The binder covers a patch of a cupin 2 conserved barrel domain-containing protein from Streptophyta, where a long loop carrying both hydrophobic and acidic side chains runs beside the barrel's strands. The binder is a helical minibinder of 69 residues. All structures here are models, and every verdict on binding comes from computation rather than experiment.

Target: MASSDGKSDQQPENFRYYQIYASEDGTTHFKSCQMHGFELKKYAEDSQYQRSDFGGETTKLVFTELAPGLEQDLHCCPEVQFVVTLSGSWYVKTSDGTKHTFNPGDVLFQDNTKTSPASNKPQHYSGVVGDKPCQQMIVQISRTPEVDNPNPF

Starting binder: SIEEELIDYLKEAVKKDLGYEFTEEEVQRVGKNVEIQYKLPGDDEKIAKFLENFKKMTPEEQEAALFLQ

Co-folded model of the target and the binder:
Amino acid sequence: MASSDGKSDQQPENFRYYQIYASEDGTTHFKSCQMHGFELKKYAEDSQYQRSDFGGETTKLVFTELAPGLEQDLHCCPEVQFVVTLSGSWYVKTSDGTKHTFNPGDVLFQDNTKTSPASNKPQHYSGVVGDKPCQQMIVQISRTPEVDNPNPF
Amino acid sequence: SIEEELIDYLKEAVKKDLGYEFTEEEVQRVGKNVEIQYKLPGDDEKIAKFLENFKKMTPEEQEAALFLQ
């Protein structure tokens, strides 16, 4: 299915992800996003909408568990990455003052790393919500971090 | 105490190796987070083992051990 007819113009309408991004001055922000850029691809005997290009290669796959009670002061995201919450809940508080809680099924994209081109280090707070551990799958990618680019996908 | 050695080492590491300028209160919270994450409270042997292993880590490994997402 390499055709770009009417089917290739359709996108999943409810493919939500979340984003932590930096403005040029290093302030971090939160955005609720809708993923686009899917291509209709033949997969096995049927077709699927797929998006696989995120501007870099996968560099690391990590599964991790965060203990209840963690409350971390301002720090940078360690790498450009997707964080998928699998169990429990955690939060990020961006330096603009917005706080968001991530629950199972939520996908977060973040590129506020130490190598960001922002004028100041783009930092956030984070921690675990509630008394249960938070389990996550993390996919780190070699994408170059950016500023002022909300909803990049 | 071994807990005090951990906190002193973390204070130096976050500044020197990782480039964070933390207050005393913030360093104490880094120590608390480490103890919670790695299940160290009340166990001097575990604290000593963590500190020994942490000293052998690269700065990248140390940052991953101290800070989450």

Initially, the binder's second helix follows the target from Glu65 to Asp73, and its C-terminal Gln69 lies against target Trp90, Gln136 and Ile138. Each mutant is compared with the parent, meaning the best design so far.

E26R with N33P ranks far lower and yields no reliable bound model. In the parent, binder Glu26 sits against the like-charged target Asp73, so arginine looks reasonable there. Binder Asn33, however, rests on target Leu70 and hydrogen-bonds to the Glu71 backbone. Proline cannot donate that bond and tends to distort helices, making it the likelier culprit, though neither edit is tested alone.

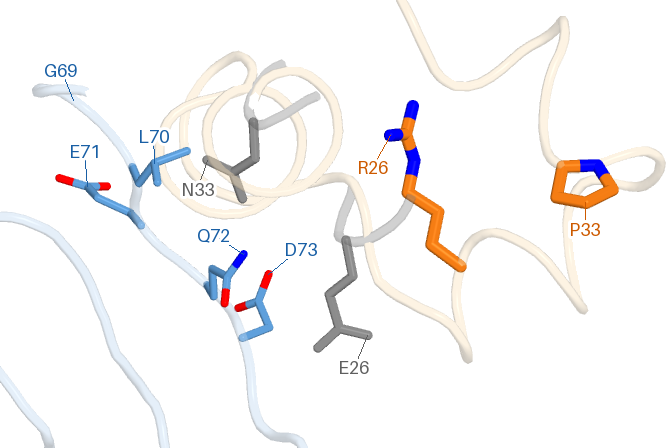
N33P and E26R laid onto the parent's pose near target Leu70, Glu71 and Asp73, with old side chains gray, new ones orange and target residues blue. Here and below, any dashes link polar atoms that lie close in one sampled model; the discussion ignores those that don't recur across predictions.

I36K also ranks far lower, with no dependable placement on the target. Binder Ile36, in the second helix, only grazes target Ala67, Pro68 and Gly69. That stretch offers no acidic partner, so a lysine may be poorly accommodated even where contact is light.

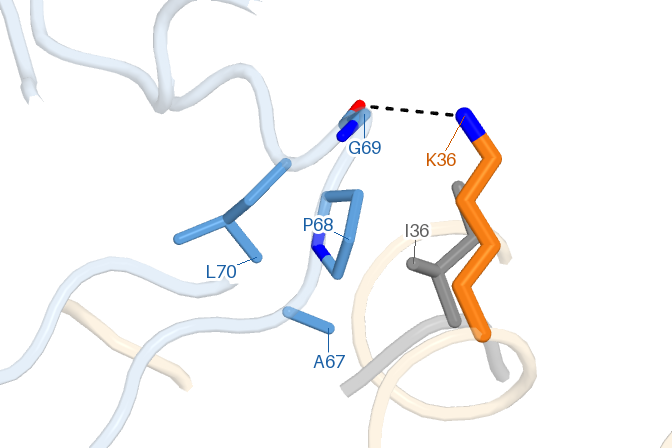
I36K beside target Ala67, Pro68, Gly69 and Leu70.

For F22V with L66A, the predicted effect is strongly negative, and the docking becomes uncertain. Binder Phe22, in a loop, brushes target Leu74, while binder Leu66, in the fourth helix, bonds to target Gln72 through its backbone. Alanine retains that backbone, so shrinking these hydrophobic side chains may instead undermine the binder's own packing.

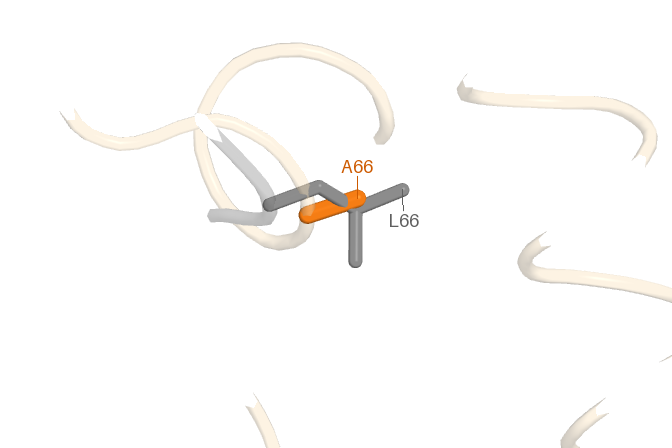
L66A, with no target residue close enough to be drawn.

R29K, F67N and Q69R together rank far lower, leaving no credible complex. In the parent, binder Arg29 forms a salt bridge with target Asp73, Phe67 leans on target His75, and Gln69 hydrogen-bonds to target Gln110, His124 and Gln136. Losing a ring or crowding the terminal site with arginine could each hurt.

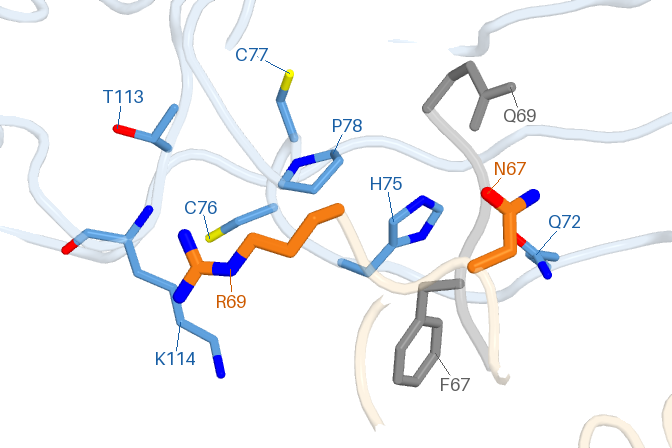
Q69R and F67N laid onto the parent's pose near target Gln72, His75, Cys76 and Lys114.

The mutant combining Q37M, L68Y and Q69N ranks much lower, and its position is unresolved. Methionine cannot reproduce binder Gln37's hydrogen bonds to the backbone of target Glu65 and Ala67. Tyrosine adds bulk where binder Leu68 skims target Gln72, and asparagine shortens the terminal side chain's reach toward target Gln136. The blame cannot be divided.

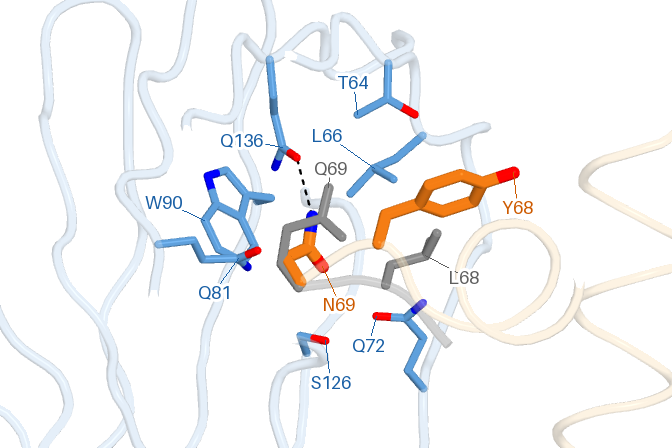
Q69N and L68Y among target Leu66, Gln72, Trp90 and Gln136.

L18F, F22M and L68G have a large negative predicted effect, with no trustworthy binding mode. Binder Leu18, in the first helix, holds target Lys114 through its backbone, and the other two positions touch the target only lightly. These contacts explain little, though repacking the binder or loosening its tail with glycine might matter.

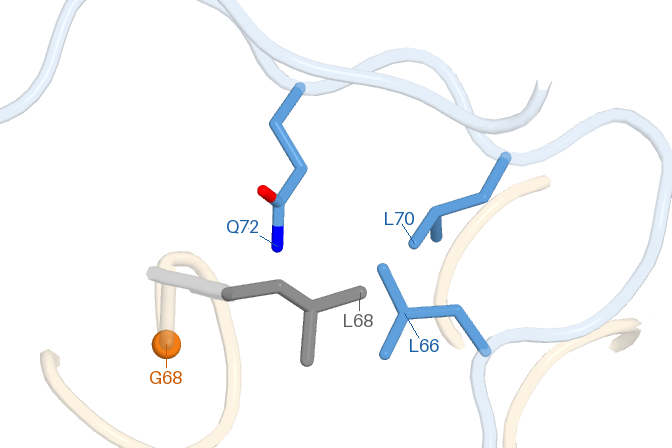
L68G near target Leu66, Leu70 and Gln72.

F22Y with A64T ranks higher. Where binder Phe22 merely brushed target Leu74, tyrosine packs against Asp73 and hydrogen-bonds to the Leu74 backbone. Binder Thr64 makes slight contact with target Pro78, which alanine did not, and binder Tyr20 gains packing on target Gln123. Adding a hydroxyl while keeping the ring is a plausible explanation, although the edits are not separated. Both carry forward into the new parent.

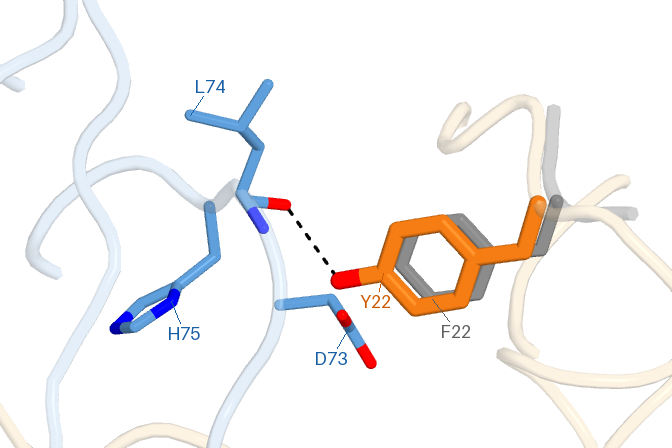
F22Y beside target Asp73, Leu74 and His75.

Q37N ranks far lower, and the model no longer settles on a convincing arrangement. Binder Gln37 lies on target Leu70 while bonding to the Glu65 and Ala67 backbone. Asparagine offers the same amide on an arm one carbon shorter, which suggests that reach matters as well as chemistry.

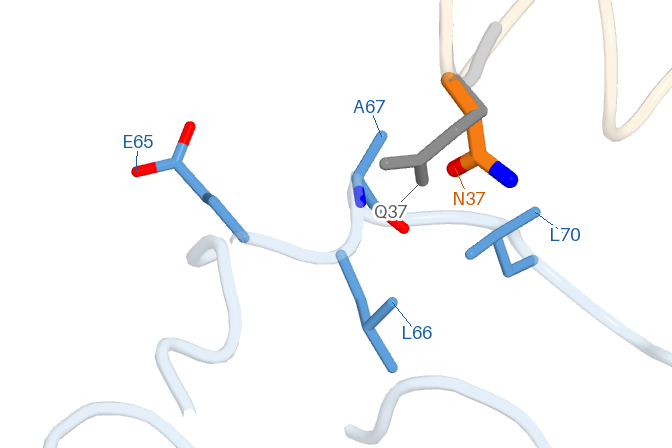
Q37N laid onto the parent's pose near target Glu65, Leu66, Ala67 and Leu70.

With Y20V, I36S and L66Q, the predicted effect is sharply negative and the bound geometry is unreliable. Binder Tyr20 packs against target His75, Lys114 and Gln123 and bonds to the Cys76 backbone, a job valine seems too small and nonpolar to do. The other edits make binder Ile36, near target Leu70, and binder Leu66 polar, so they may contribute too.

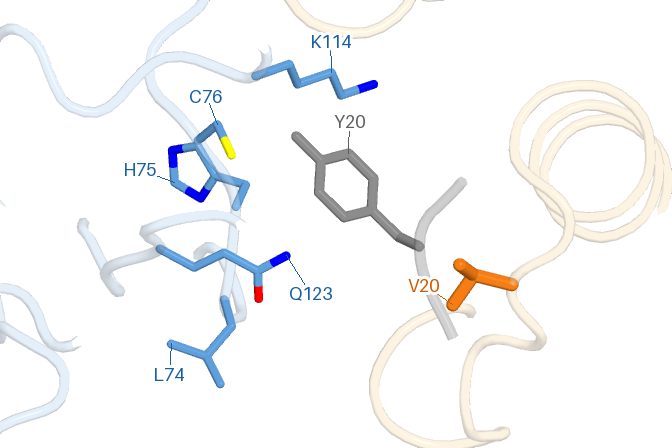
Y20V laid onto the parent's pose near target His75, Cys76, Lys114 and Gln123.

F67M ranks about level with the parent and is not kept. The binder's phenylalanine packs on target Gln72 and His75, whereas methionine lies on target Leu66 and Leu70. Binder Tyr20 loses target Gln123, but binder Arg29 and Leu68 gain packing. The flexible side chain apparently trades one adequate seat for another.

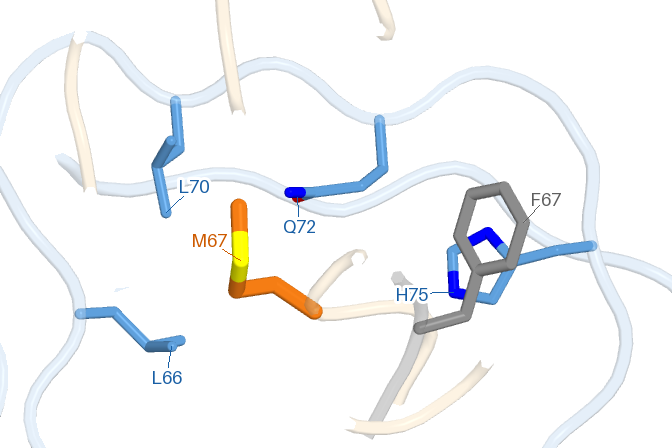
F67M among target Leu66, Leu70, Gln72 and His75.

F67L ranks lower. Leucine likewise leaves target His75 for target Leu66, and its backbone bonds to Gln72. Binder Tyr20 again loses target Gln123. Unlike methionine, leucine does not pack on target Leu70, and binder Gln69 loses its backbone bond to target His124. The branched side chain may seat the tail less well.

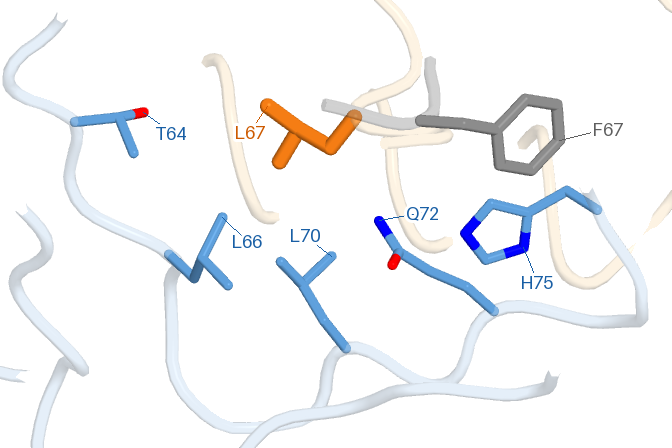
F67L among target Thr64, Leu66, Leu70, Gln72 and His75.

The predicted effect of E26Q, V27M and P41E is positive. Binder Gln26 keeps the packing on target Asp73 while shedding glutamate's negative charge, which plausibly relieves repulsion. Positions 27 and 41 make no lasting target contact before or after, though they could act through the fold. Binder Arg29 gives up packing on target Glu71. All three edits join the parent.

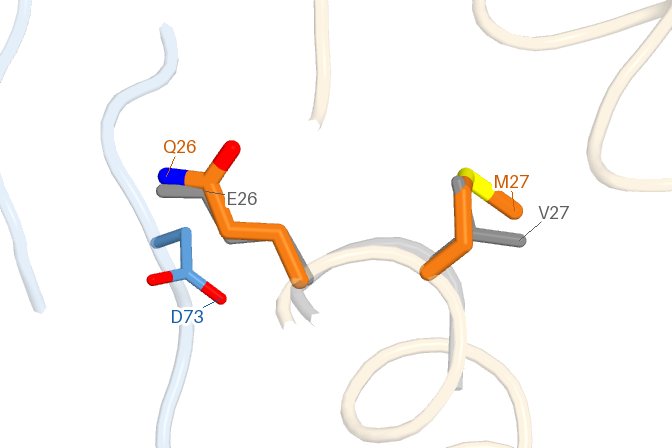
E26Q and V27M, shown with target Asp73.

E35L ranks higher and is carried forward as well. Neither side chain at this second-helix position steadily touches the target, so the gain is presumably indirect, perhaps from a more stable helix or less negative charge. In the binder's tail, the backbone bond to target Gln72 passes from Leu66 to Leu68, and Gln69 gains a hydrogen bond to target Gln81 while losing contact with Val83.

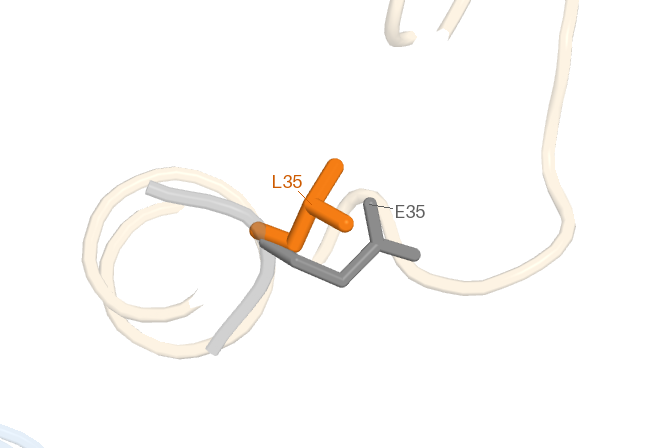
E35L, with no target residue near enough to be drawn.

E60Q, E63S and L68V have an essentially neutral predicted effect, so the parent stays. Binder Gln60 replaces a like-charge encounter with hydrogen bonds to target Glu79 and the Pro78 backbone, and Val68 preserves leucine's contacts. Binder Ser63 gives up the salt bridge to target Lys114, which binder Asp17 takes over. Binder Leu18 loses its bond to that lysine, and Tyr20 loses target His75 and Cys76. Gains and losses appear to cancel.

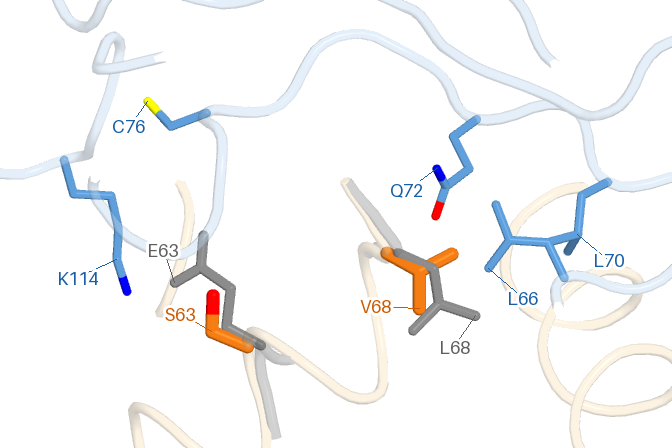
L68V and E63S with target Leu66, Leu70, Gln72, Cys76 and Lys114.

R29K, I36T and Q69H rank far lower. Binder Lys29 still pairs with target Asp73 and adds a salt bridge to Glu71, but Thr36 loses isoleucine's packing on target Gly69 and Leu70. Binder His69 keeps target Trp90 and His124 and finds Leu66, His75 and Ser126, while giving up Gln81, Gln136 and Ile138. The new contacts evidently fail to compensate, though no edit can be singled out.

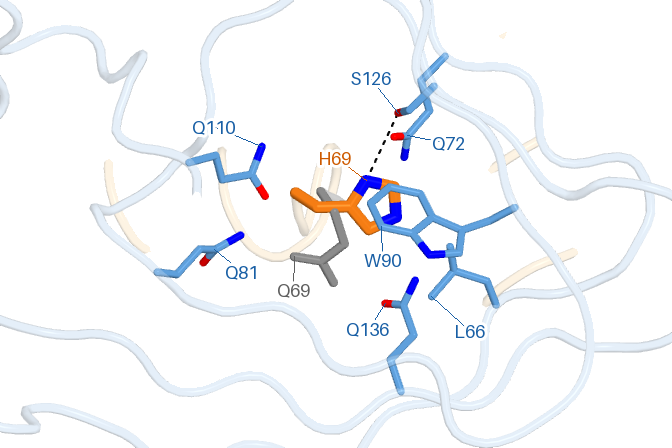
Q69H among target Gln81, Trp90, Ser126 and Gln136.

G19N with E63K has a strongly negative predicted effect, and no well-defined complex emerges. Binder Glu63 forms a salt bridge with target Lys114, so reversing its charge probably introduces repulsion. Binder Gly19 has no persistent target contact in this parent, but its loop may depend on glycine's flexibility.

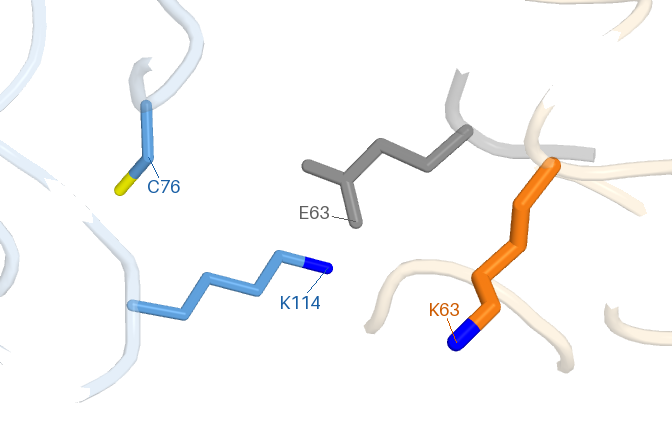
E63K near target Cys76 and Lys114.

Y22W ranks much lower. The binder's tryptophan still packs on target Asp73 and bonds to the Leu74 backbone, but lacks tyrosine's bond to the Asp73 backbone. The tail rearranges too, with binder Leu68 losing target Leu66 and Gln72, and binder Gln69 losing target Gln81. Since the smaller phenylalanine was workable here, the larger ring may be disturbing the overall fit.

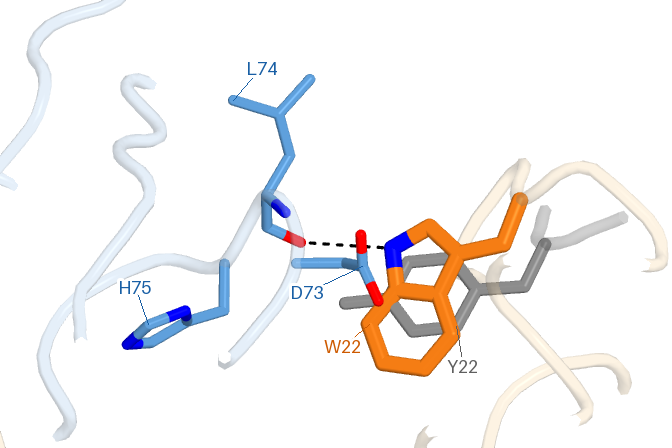
Y22W beside target Asp73, Leu74 and His75.

L18V, Y20H and E60W rank lower. Binder Val18 exchanges the backbone bond to target Lys114 for one to Gln123 and packs on His75, while Trp60 hydrogen-bonds to target Glu79 in place of a like-charge pairing. Binder His20, however, only grazes target Gln123, surrendering tyrosine's contacts with His75, Cys76 and Lys114. That loss is a likely cause, though it is not isolated.

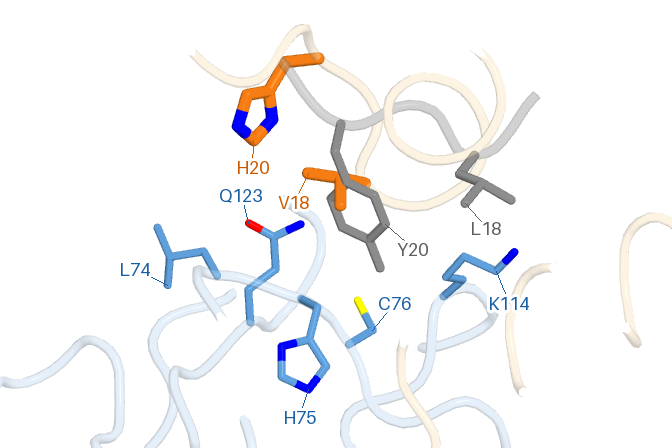
Y20H and L18V near target His75, Cys76, Lys114 and Gln123.

The best design overall is the one completed by E35L, which also carries F22Y, E26Q, V27M, P41E and A64T. It ranks far higher than the start, and its interface is predicted with confidence.

Final binder: SIEEELIDYLKEAVKKDLGYEYTEEQMQRVGKNVLIQYKLEGDDEKIAKFLENFKKMTPEEQETALFLQ

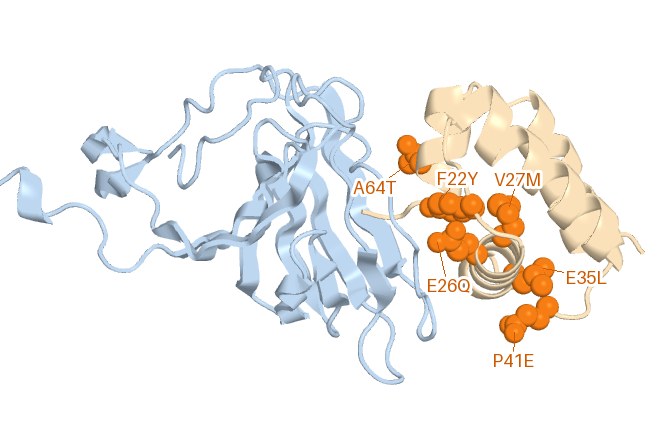
The final complex, with the target pale blue, the binder pale orange and side chains that differ from the start shown as orange spheres.

The predictions favor a binder that hydrogen-bonds to the exposed backbone along this target's loop. That means tyrosines at binder positions 20 and 22, facing target Asp73 through Cys76, asparagine at 33 for target Glu71, and a full-length glutamine at 37 for target Glu65 and Ala67. Around target Asp73, they favor a positive residue at 29 and a neutral one at 26, while target Lys114 suits an acidic partner such as binder Glu63. Hydrophobic residues fit at 36, against target Leu70, and in the tail, where 67 takes phenylalanine or methionine. The binder's terminal Gln69 pairs with target Gln81 and Gln136 beside Trp90 and Ile138. Away from the target, leucine is preferred to glutamate at 35.

The clearest things to avoid, each computed as a single edit, are tryptophan at 22, lysine at 36, asparagine at 37 and, less severely, leucine at 67. Proline at 33, lysine at 63 and replacements for binder Tyr20 or Gln69 also look unfavorable, although that evidence comes only from combined edits.